# Shaping a minibinder for carbon monoxide dehydrogenase subunit G

How does a protein grip a surface with so few side chains to hold? This site on carbon monoxide dehydrogenase subunit G, from Sphingosinicella, offers loops rich in glycine and proline beside an alanine-rich helix, with charged groups scattered around them. A binder must cover shallow nonpolar patches while accommodating exposed backbone and charge.

Target sequence: MTGGHSIACSGKVRVAADADTVWGLIGDLRSMAIMEGVVERLEVDGDGEGAIRRLFLPGGAVVTEAIVRYNRAARSYTYRIIARGPLPFDNYVGTASVTPDGDACVLTWEARADPLIEPADVRAAIQANIDHVLRVVSARFAPGA

Starting minibinder, 89 residues: EEEEEEEVDELFDRAGKALEDDDFLELFKEALKNVTKKQALRFYWRFFVALINVVDDDDDDDDDDKEKIKYRIRMMMKILYNKLFIEEQ

Backbone model:
């Protein structure tokens, strides 16, 4: 456990495309590509820092995210969950970043949250979501894709 | 009580492993009889993880079986979600 009651999850993957190409997907706040099949619908108000995203989960639940940092030059953004719906955690902060690595790049996704139920269950759900995003992006830009 | 809570947990665990089997609905219905709001929240998220895993493992050759599994998971999430809000006063 980090910070007493908080948990931290992260993942990295090397993606077979340059950083700007991958950022074109990751930095597009309106893209459903990394959420397809899991999140049913996405609504976005605004652009970049200050944007609000509403994610519609199975069963009609709505999660609202605020983009609290959006840095195009660093190819990174940070978001917080400001209305959690049925999420079993509080104070969620997530950060996505794309860093150059030769003619490829590394996608990093990090998250912190305060569990409201068994921390292992919260950790598993957050990590599964991170791992899913990393797999979708890696597969999308894999050779022969 | 604690023994009934363990039985409900076990029924949901078995239902999650039986998503494509004939006895899935019986297991799920039995678990719902005594599910608490705390359990409903916990299992909503365990089934969310199960949904992610099925979406990640979707293979063209088994599309009909995978679609049944996804439907069952989404149905369970919907019913469990309703337990969290409709019964909340």

Every structure and binding outcome here is computed by a predictive model, and none is measured. Each variant is compared with the reference, the best design so far. Swapped residues always belong to the binder, and the residues they touch to the target.

## Arg42Asn + Tyr81Val

Arg42, in helix 3, rests against target Asp121. Tyr81, in helix 4, covers Gly59, Gly60, Ala61 and Pro86. Will these swaps let the binder engage the target more strongly?

Prediction: No, about as strongly, so the reference stays. Asn42 hydrogen-bonds to Asp121 and touches Ile117, while Val81 keeps only Gly59 and Ala61. Gains and losses may cancel.

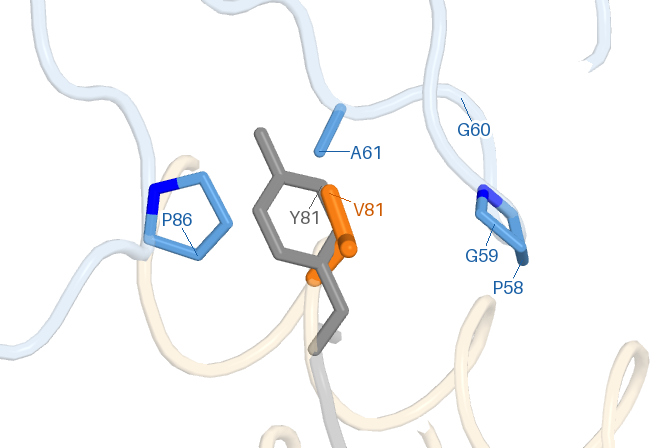
Tyr81Val near target Gly59, Gly60, Ala61 and Pro86, with the old side chain gray, the new one orange and target residues blue. Only one of the repeated predictions is pictured each time, with dashes for its possible hydrogen bonds; the text goes by what most predictions agree on, which may be fewer bonds.

## Tyr44Thr + Leu51Tyr + Tyr81Leu

In helix 3, Tyr44 hydrogen-bonds to the target's Pro58 backbone and lies against Pro86, while Leu51 grazes Gly37, Val38 and Pro58. Tyr81 covers the Gly59 region. Which way does affinity move?

Prediction: Sharply downward. The model finds no reliable placement for the binder. Removing both rings near Pro86 may be responsible, but the swaps cannot be separated.

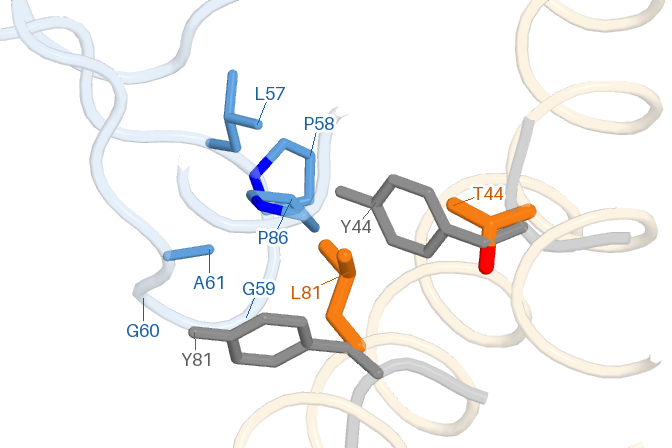
Tyr81Leu and Tyr44Thr near target Pro58, Gly59, Ala61 and Pro86.

## Leu27Phe + Ala40Met + Lys66Asp

These positions, in helices 2, 3 and 4, make no lasting contact with the target. Can changing them be regarded as beneficial?

Prediction: No, it is detrimental. The new residues also stay off the target, yet binder Arg46 loses its salt bridge to target Asp121. The effect is presumably indirect.

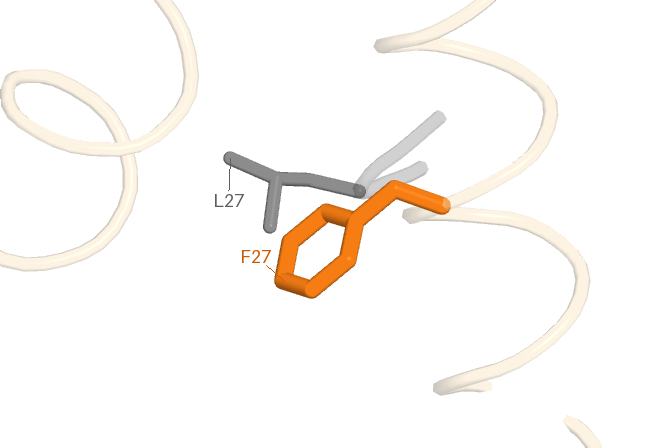
Leu27Phe, with the old binder overlaid on the new pose and no target residue near enough to draw.

## Arg74Lys

Arg74, in helix 4, hydrogen-bonds to the target's Gly37 backbone and leans on Pro58. Could lysine boost binding?

Prediction: No, it likely reduces binding. Lys74 keeps Pro58 but loses the hydrogen bond. In this setting, arginine's longer reach probably matters, since the charge is unchanged.

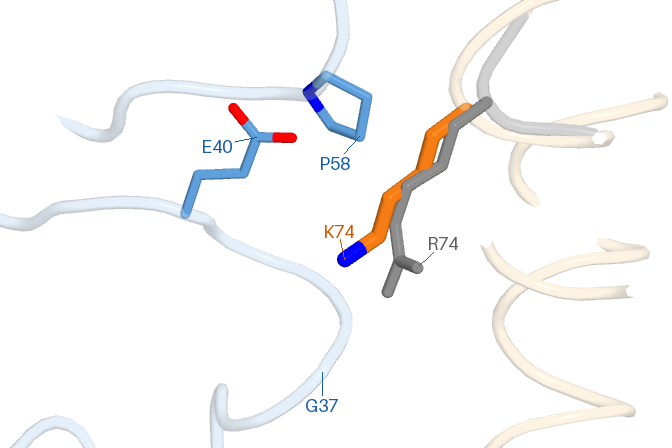
Arg74Lys near target Gly37, Glu40 and Pro58.

## Arg42Asp + Leu51Phe + Arg74Lys

Arg42 touches target Asp121, Leu51 skims the Pro58 area, and Arg74 bonds to the Gly37 backbone. Might this variant bind more poorly?

Prediction: Yes, poorer binding is expected. Phe51 settles on Pro58 and Lys74 pairs with Glu40, but Asp42 puts a negative charge beside Asp121. Repulsion may contribute, although Arg74Lys is already unfavorable alone.

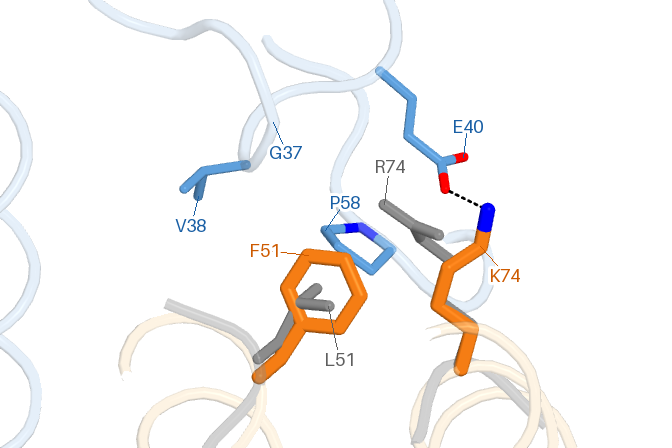
Arg74Lys and Leu51Phe near target Gly37, Val38, Glu40 and Pro58.

## Tyr44Asn + Val55Ala + Met77Leu

Tyr44 spans target Pro58 and Pro86, Val55 in helix 3 sits on Gly37, and Met77 in helix 4 meets Pro58. Will these swaps strengthen engagement?

Prediction: No, it is far weaker, and no dependable pose emerges. Shortening these side chains together plausibly leaves the target's loops poorly covered.

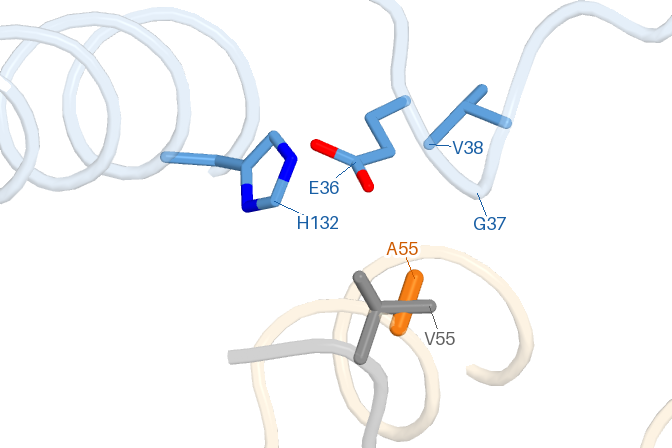
Val55Ala near target Glu36, Gly37, Val38 and His132.

## Trp45Val + Val55Ile + Arg74Lys

Trp45, in helix 3, contacts target Leu57, Pro86, Leu87 and Pro88 and hydrogen-bonds to the Pro86 backbone. Val55 and Arg74 both touch Gly37. In which direction does affinity go?

Prediction: Upward, and this becomes the reference. Val45 touches Pro88 and Asp121, Ile55 reaches Val38 as well as Gly37, and Lys74 retains only Pro58. Binder Tyr44 loses its backbone hydrogen bond. Since Arg74Lys alone hurts, the other swaps probably supply the gain, perhaps by seating helix 3 better.

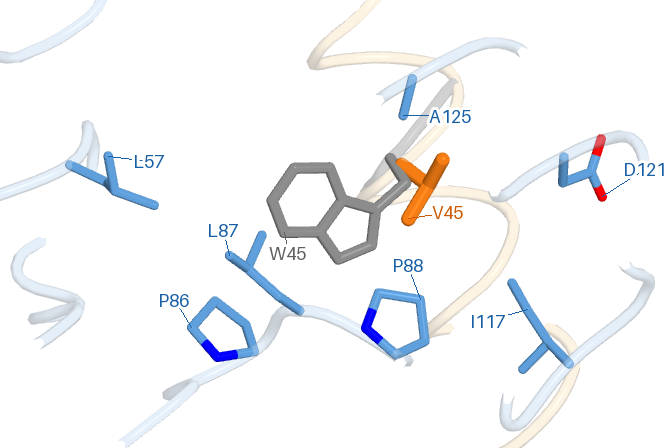
Trp45Val near target Leu57, Pro86, Pro88 and Asp121.

## Asp56Ser + Asp58Glu

Asp56, in helix 3, hydrogen-bonds to target His132. Both it and the loop residue Asp58 form salt bridges with Arg135. Can these swaps be considered helpful?

Prediction: No, they are harmful. Ser56 keeps the His132 bond and still touches Arg135, but Glu58 has no stable contact. Losing the charge pairing with Arg135 is the likely cost.

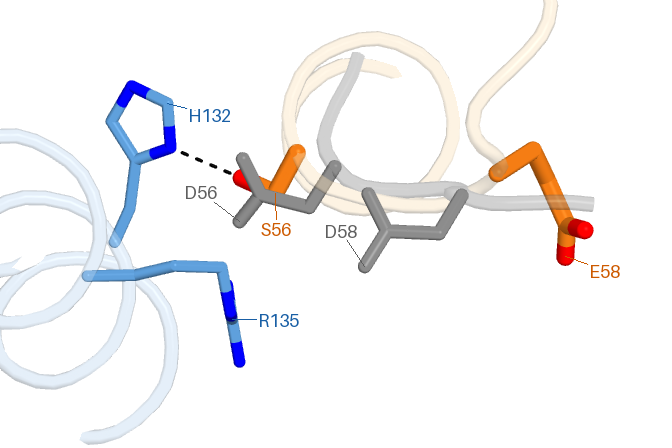
Asp56Ser and Asp58Glu near target His132 and Arg135.

## Lys38Arg

Lys38, in helix 3, only brushes target Ile117. Could arginine boost binding?

Prediction: Yes, it likely does, and the swap is carried forward. Arg38 forms a salt bridge with Glu118, probably because its broad guanidinium group reaches farther than lysine's amine.

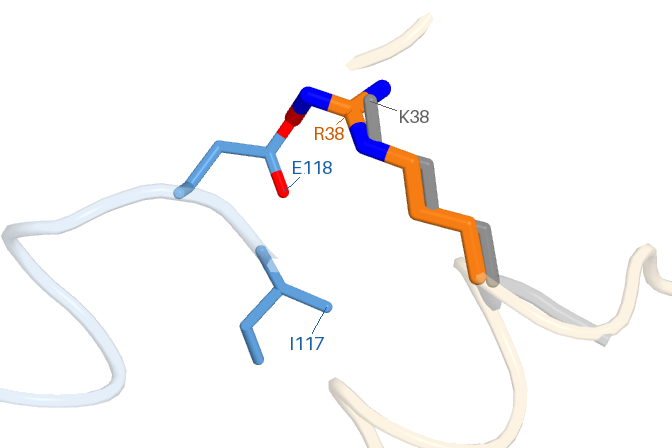
Lys38Arg near target Ile117 and Glu118.

## Glu5Tyr + Asp58Trp

Glu5, in helix 1, lies near the like-charged target Glu118, and Asp58 pairs with Arg135. Might two aromatic replacements bind more poorly?

Prediction: No, binding should be similar, and the reference stands. Neither ring holds on to the target. Relieved repulsion may offset the lost salt bridge, or both may matter little.

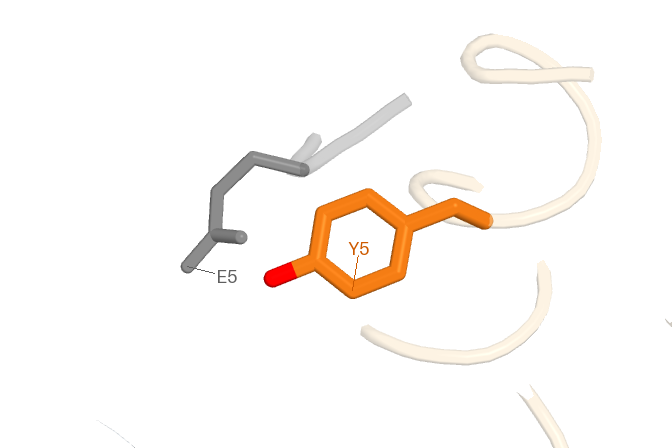
Glu5Tyr, with the old binder overlaid on the new pose and no target residue near enough to draw.

## Tyr44Ala + Lys78Asn

Tyr44 rests on target Pro86, and Lys78, in helix 4, on Gly59. Will smaller side chains engage more strongly?

Prediction: No, much less strongly. Asn78 still meets Gly59, but Ala44 no longer reaches the target. Suspicion falls on the missing ring, since aromatic faces stack well against proline.

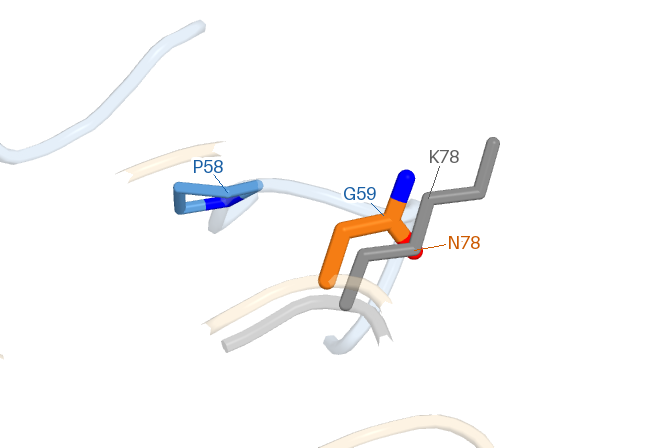
Lys78Asn near target Pro58 and Gly59.

## Leu41Gln + Tyr81Lys

Leu41, in helix 3, touches target Pro88 and Ile117. Tyr81 covers Gly60, Ala61 and Pro86. Where does affinity move with these polar replacements?

Prediction: Upward, giving a new reference. Both keep the same partners, presumably through their methylene groups. Binder Lys74 gains a salt bridge with target Glu40, and binder Leu51 meets target Pro58. These shifts may help, though neither swap can be credited alone.

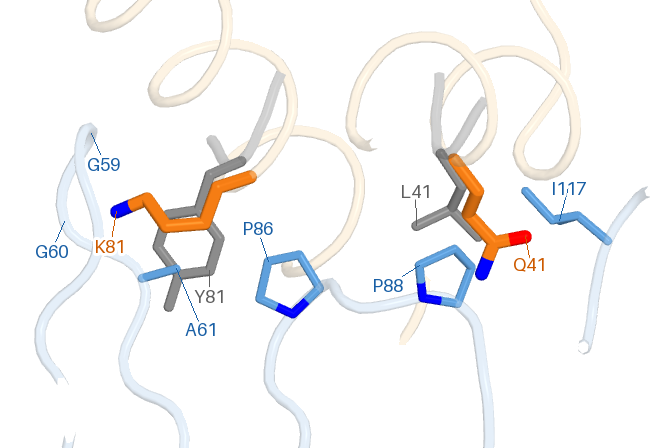
Tyr81Lys and Leu41Gln near target Gly60, Ala61, Pro86, Pro88 and Ile117.

## Met77Tyr + Glu88Tyr

In helix 4, Met77 now just grazes target Pro58, and Glu88 pairs with target Arg84. Can two tyrosines be regarded as beneficial?

Prediction: No, they are strongly detrimental. Tyr77 reaches Pro58, but binder Leu51 loses it, and Tyr88 gives up the salt bridge. Crowding, the lost charge pair or both could be responsible.

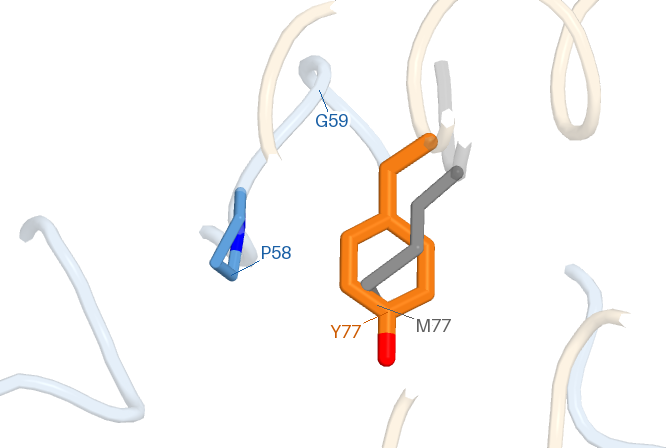
Met77Tyr near target Pro58 and Gly59.

## Ile55Pro + Lys81Tyr

Ile55 sits on target Gly37, and Lys81 lies across Gly60, Ala61 and Pro86. Could this pair boost binding?

Prediction: No, it likely reduces binding greatly. Tyr81 trades Pro86 for Gly59, Pro55 leaves the target, and binder Asp56 loses its hydrogen bond to target His132. Proline lacks a backbone NH and probably distorts helix 3, whereas earlier references tolerate Tyr81.

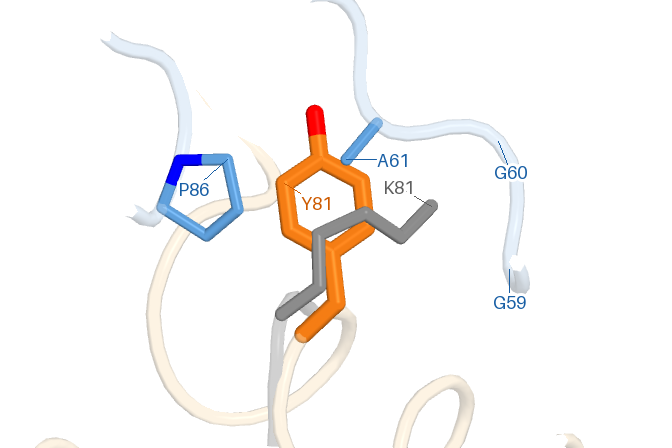
Lys81Tyr near target Gly59, Gly60, Ala61 and Pro86.

## Arg38Gln + Tyr44Leu + Lys78Ile

Arg38 touches target Ile117 and pairs with Glu118, Tyr44 lies on Pro86, and Lys78 on Gly59. Might this variant bind more poorly?

Prediction: Yes, poorer binding is expected. Leu44 and Ile78 keep their partners, but neutral Gln38 merely skims Leu116 and Ile117. The lost salt bridge is a plausible cause, and leucine may replace the ring only partly.

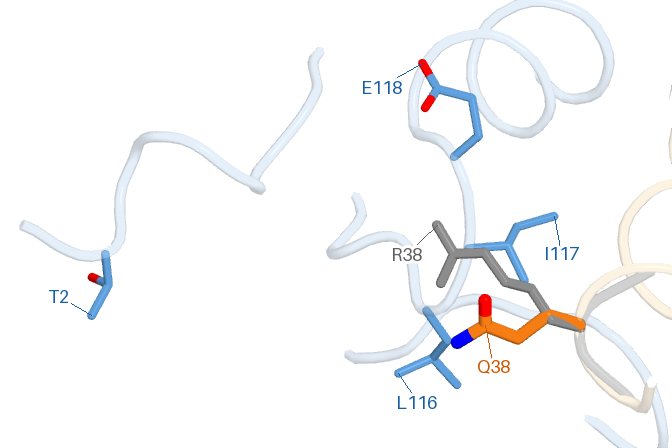
Arg38Gln near target Leu116, Ile117 and Glu118.

## Phe48His + Lys78Gln

Phe48, in helix 3, contacts target Val38 and Asn129, while Lys78 touches Gly59. Will these swaps strengthen engagement?

Prediction: No, it stays about level, so the reference holds. His48 exchanges Val38 packing for a hydrogen bond to Asn129, perhaps an even trade. Gln78 keeps Gly59, and binder Arg42 loses its target contacts without evident net cost.

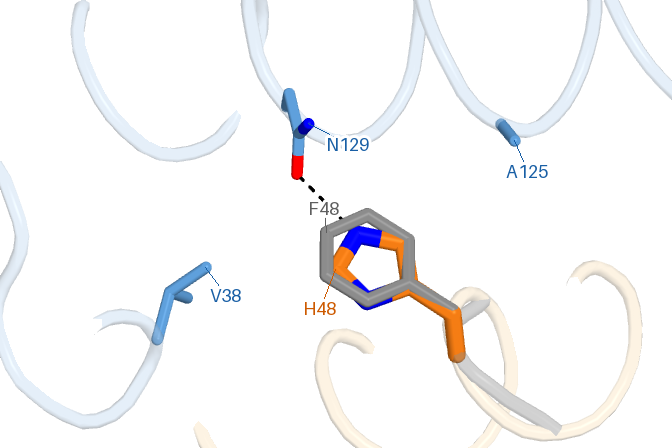
Phe48His near target Val38, Ala125 and Asn129.

## Glu5Gln + Val49Leu + Asp56Tyr

Glu5 scarcely touches target Glu118. Val49, in helix 3, sits against Ala125 and Ala128, and Asp56 engages His132 and Arg135. Which way does affinity move?

Prediction: Steeply downward. Gln5 has no stable contact, and Leu49 shifts to Ala124 and Ala125. Tyr56 hydrogen-bonds to His132 but cannot form a salt bridge with Arg135. Lost charge and added bulk against the target's helix may both contribute.

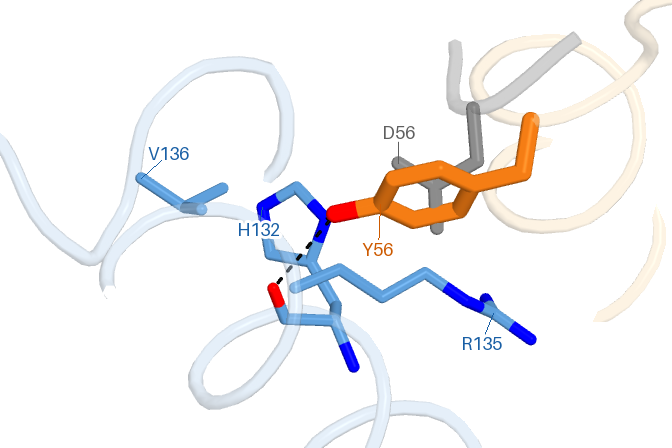
Asp56Tyr near target His132, Arg135 and Val136.

## Glu20Asn + Asn34Pro + Phe43Leu

Glu20 and Asn34 lie in loops and Phe43 in helix 3, all without lasting target contact. Can these swaps be regarded as beneficial?

Prediction: Yes, they are beneficial, and they are kept. The new residues also stay off the target, so contacts do not explain the gain. An effect on the binder's own fold is possible.

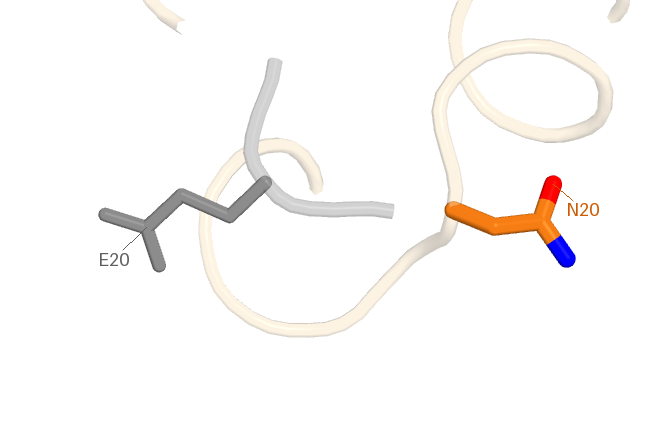
Glu20Asn, with the old binder overlaid on the new pose and no target residue near enough to draw.

## What this target wants from a binder

That last variant is the best overall, predicted to bind far better than the start, with a confidently modelled interface. It carries Glu20Asn + Asn34Pro + Lys38Arg + Leu41Gln + Phe43Leu + Trp45Val + Val55Ile + Arg74Lys + Tyr81Lys.

Final sequence: EEEEEEEVDELFDRAGKALNDDDFLELFKEALKPVTKRQAQRLYVRFFVALINVIDDDDDDDDDDKEKIKYRIKMMMKILKNKLFIEEQ

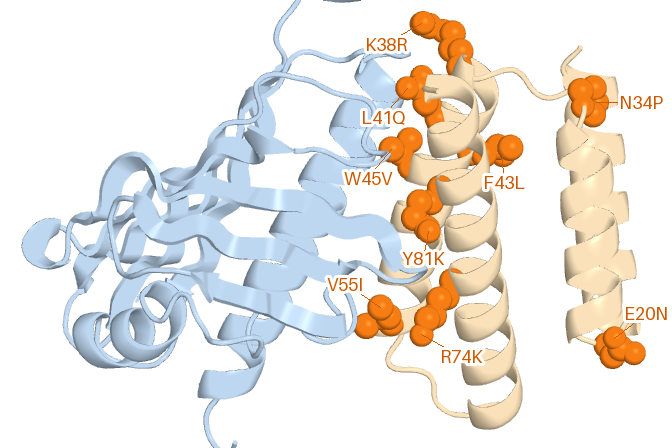
The final complex, with the target pale blue, the binder pale orange and side chains that differ from the start as orange spheres.

Binder helix 3 carries most of the interface. The predictions favor an aromatic Tyr44 on target Pro86, since every variant replacing it fares worse, though always alongside other swaps. They favor compact valines at 45 and 49 against the target's alanines, with Ile52 against target His132 and Ile55 on target Gly37. Position 48 appears to accept phenylalanine or histidine.

At the edges, they favor Asp56 facing target His132 and Arg135, and arginines at 42 and 46 facing target Asp121, although Arg42 seems less essential. Arg38 is the only improvement isolated by a single swap, and in the final model it touches target Ile117 and hydrogen-bonds to the Leu116 backbone instead of pairing with Glu118.

Long, polar-tipped side chains suit binder positions 41, 78 and 81. Lys74 pairs with target Glu40, but it is retained only in combination and is unfavorable alone in the starting design.

With the caution that these swaps come in groups, the predictions argue against a small residue at 44, an acid at 42, a neutral residue at 56, proline at 55 and extra bulk at 49 or 77.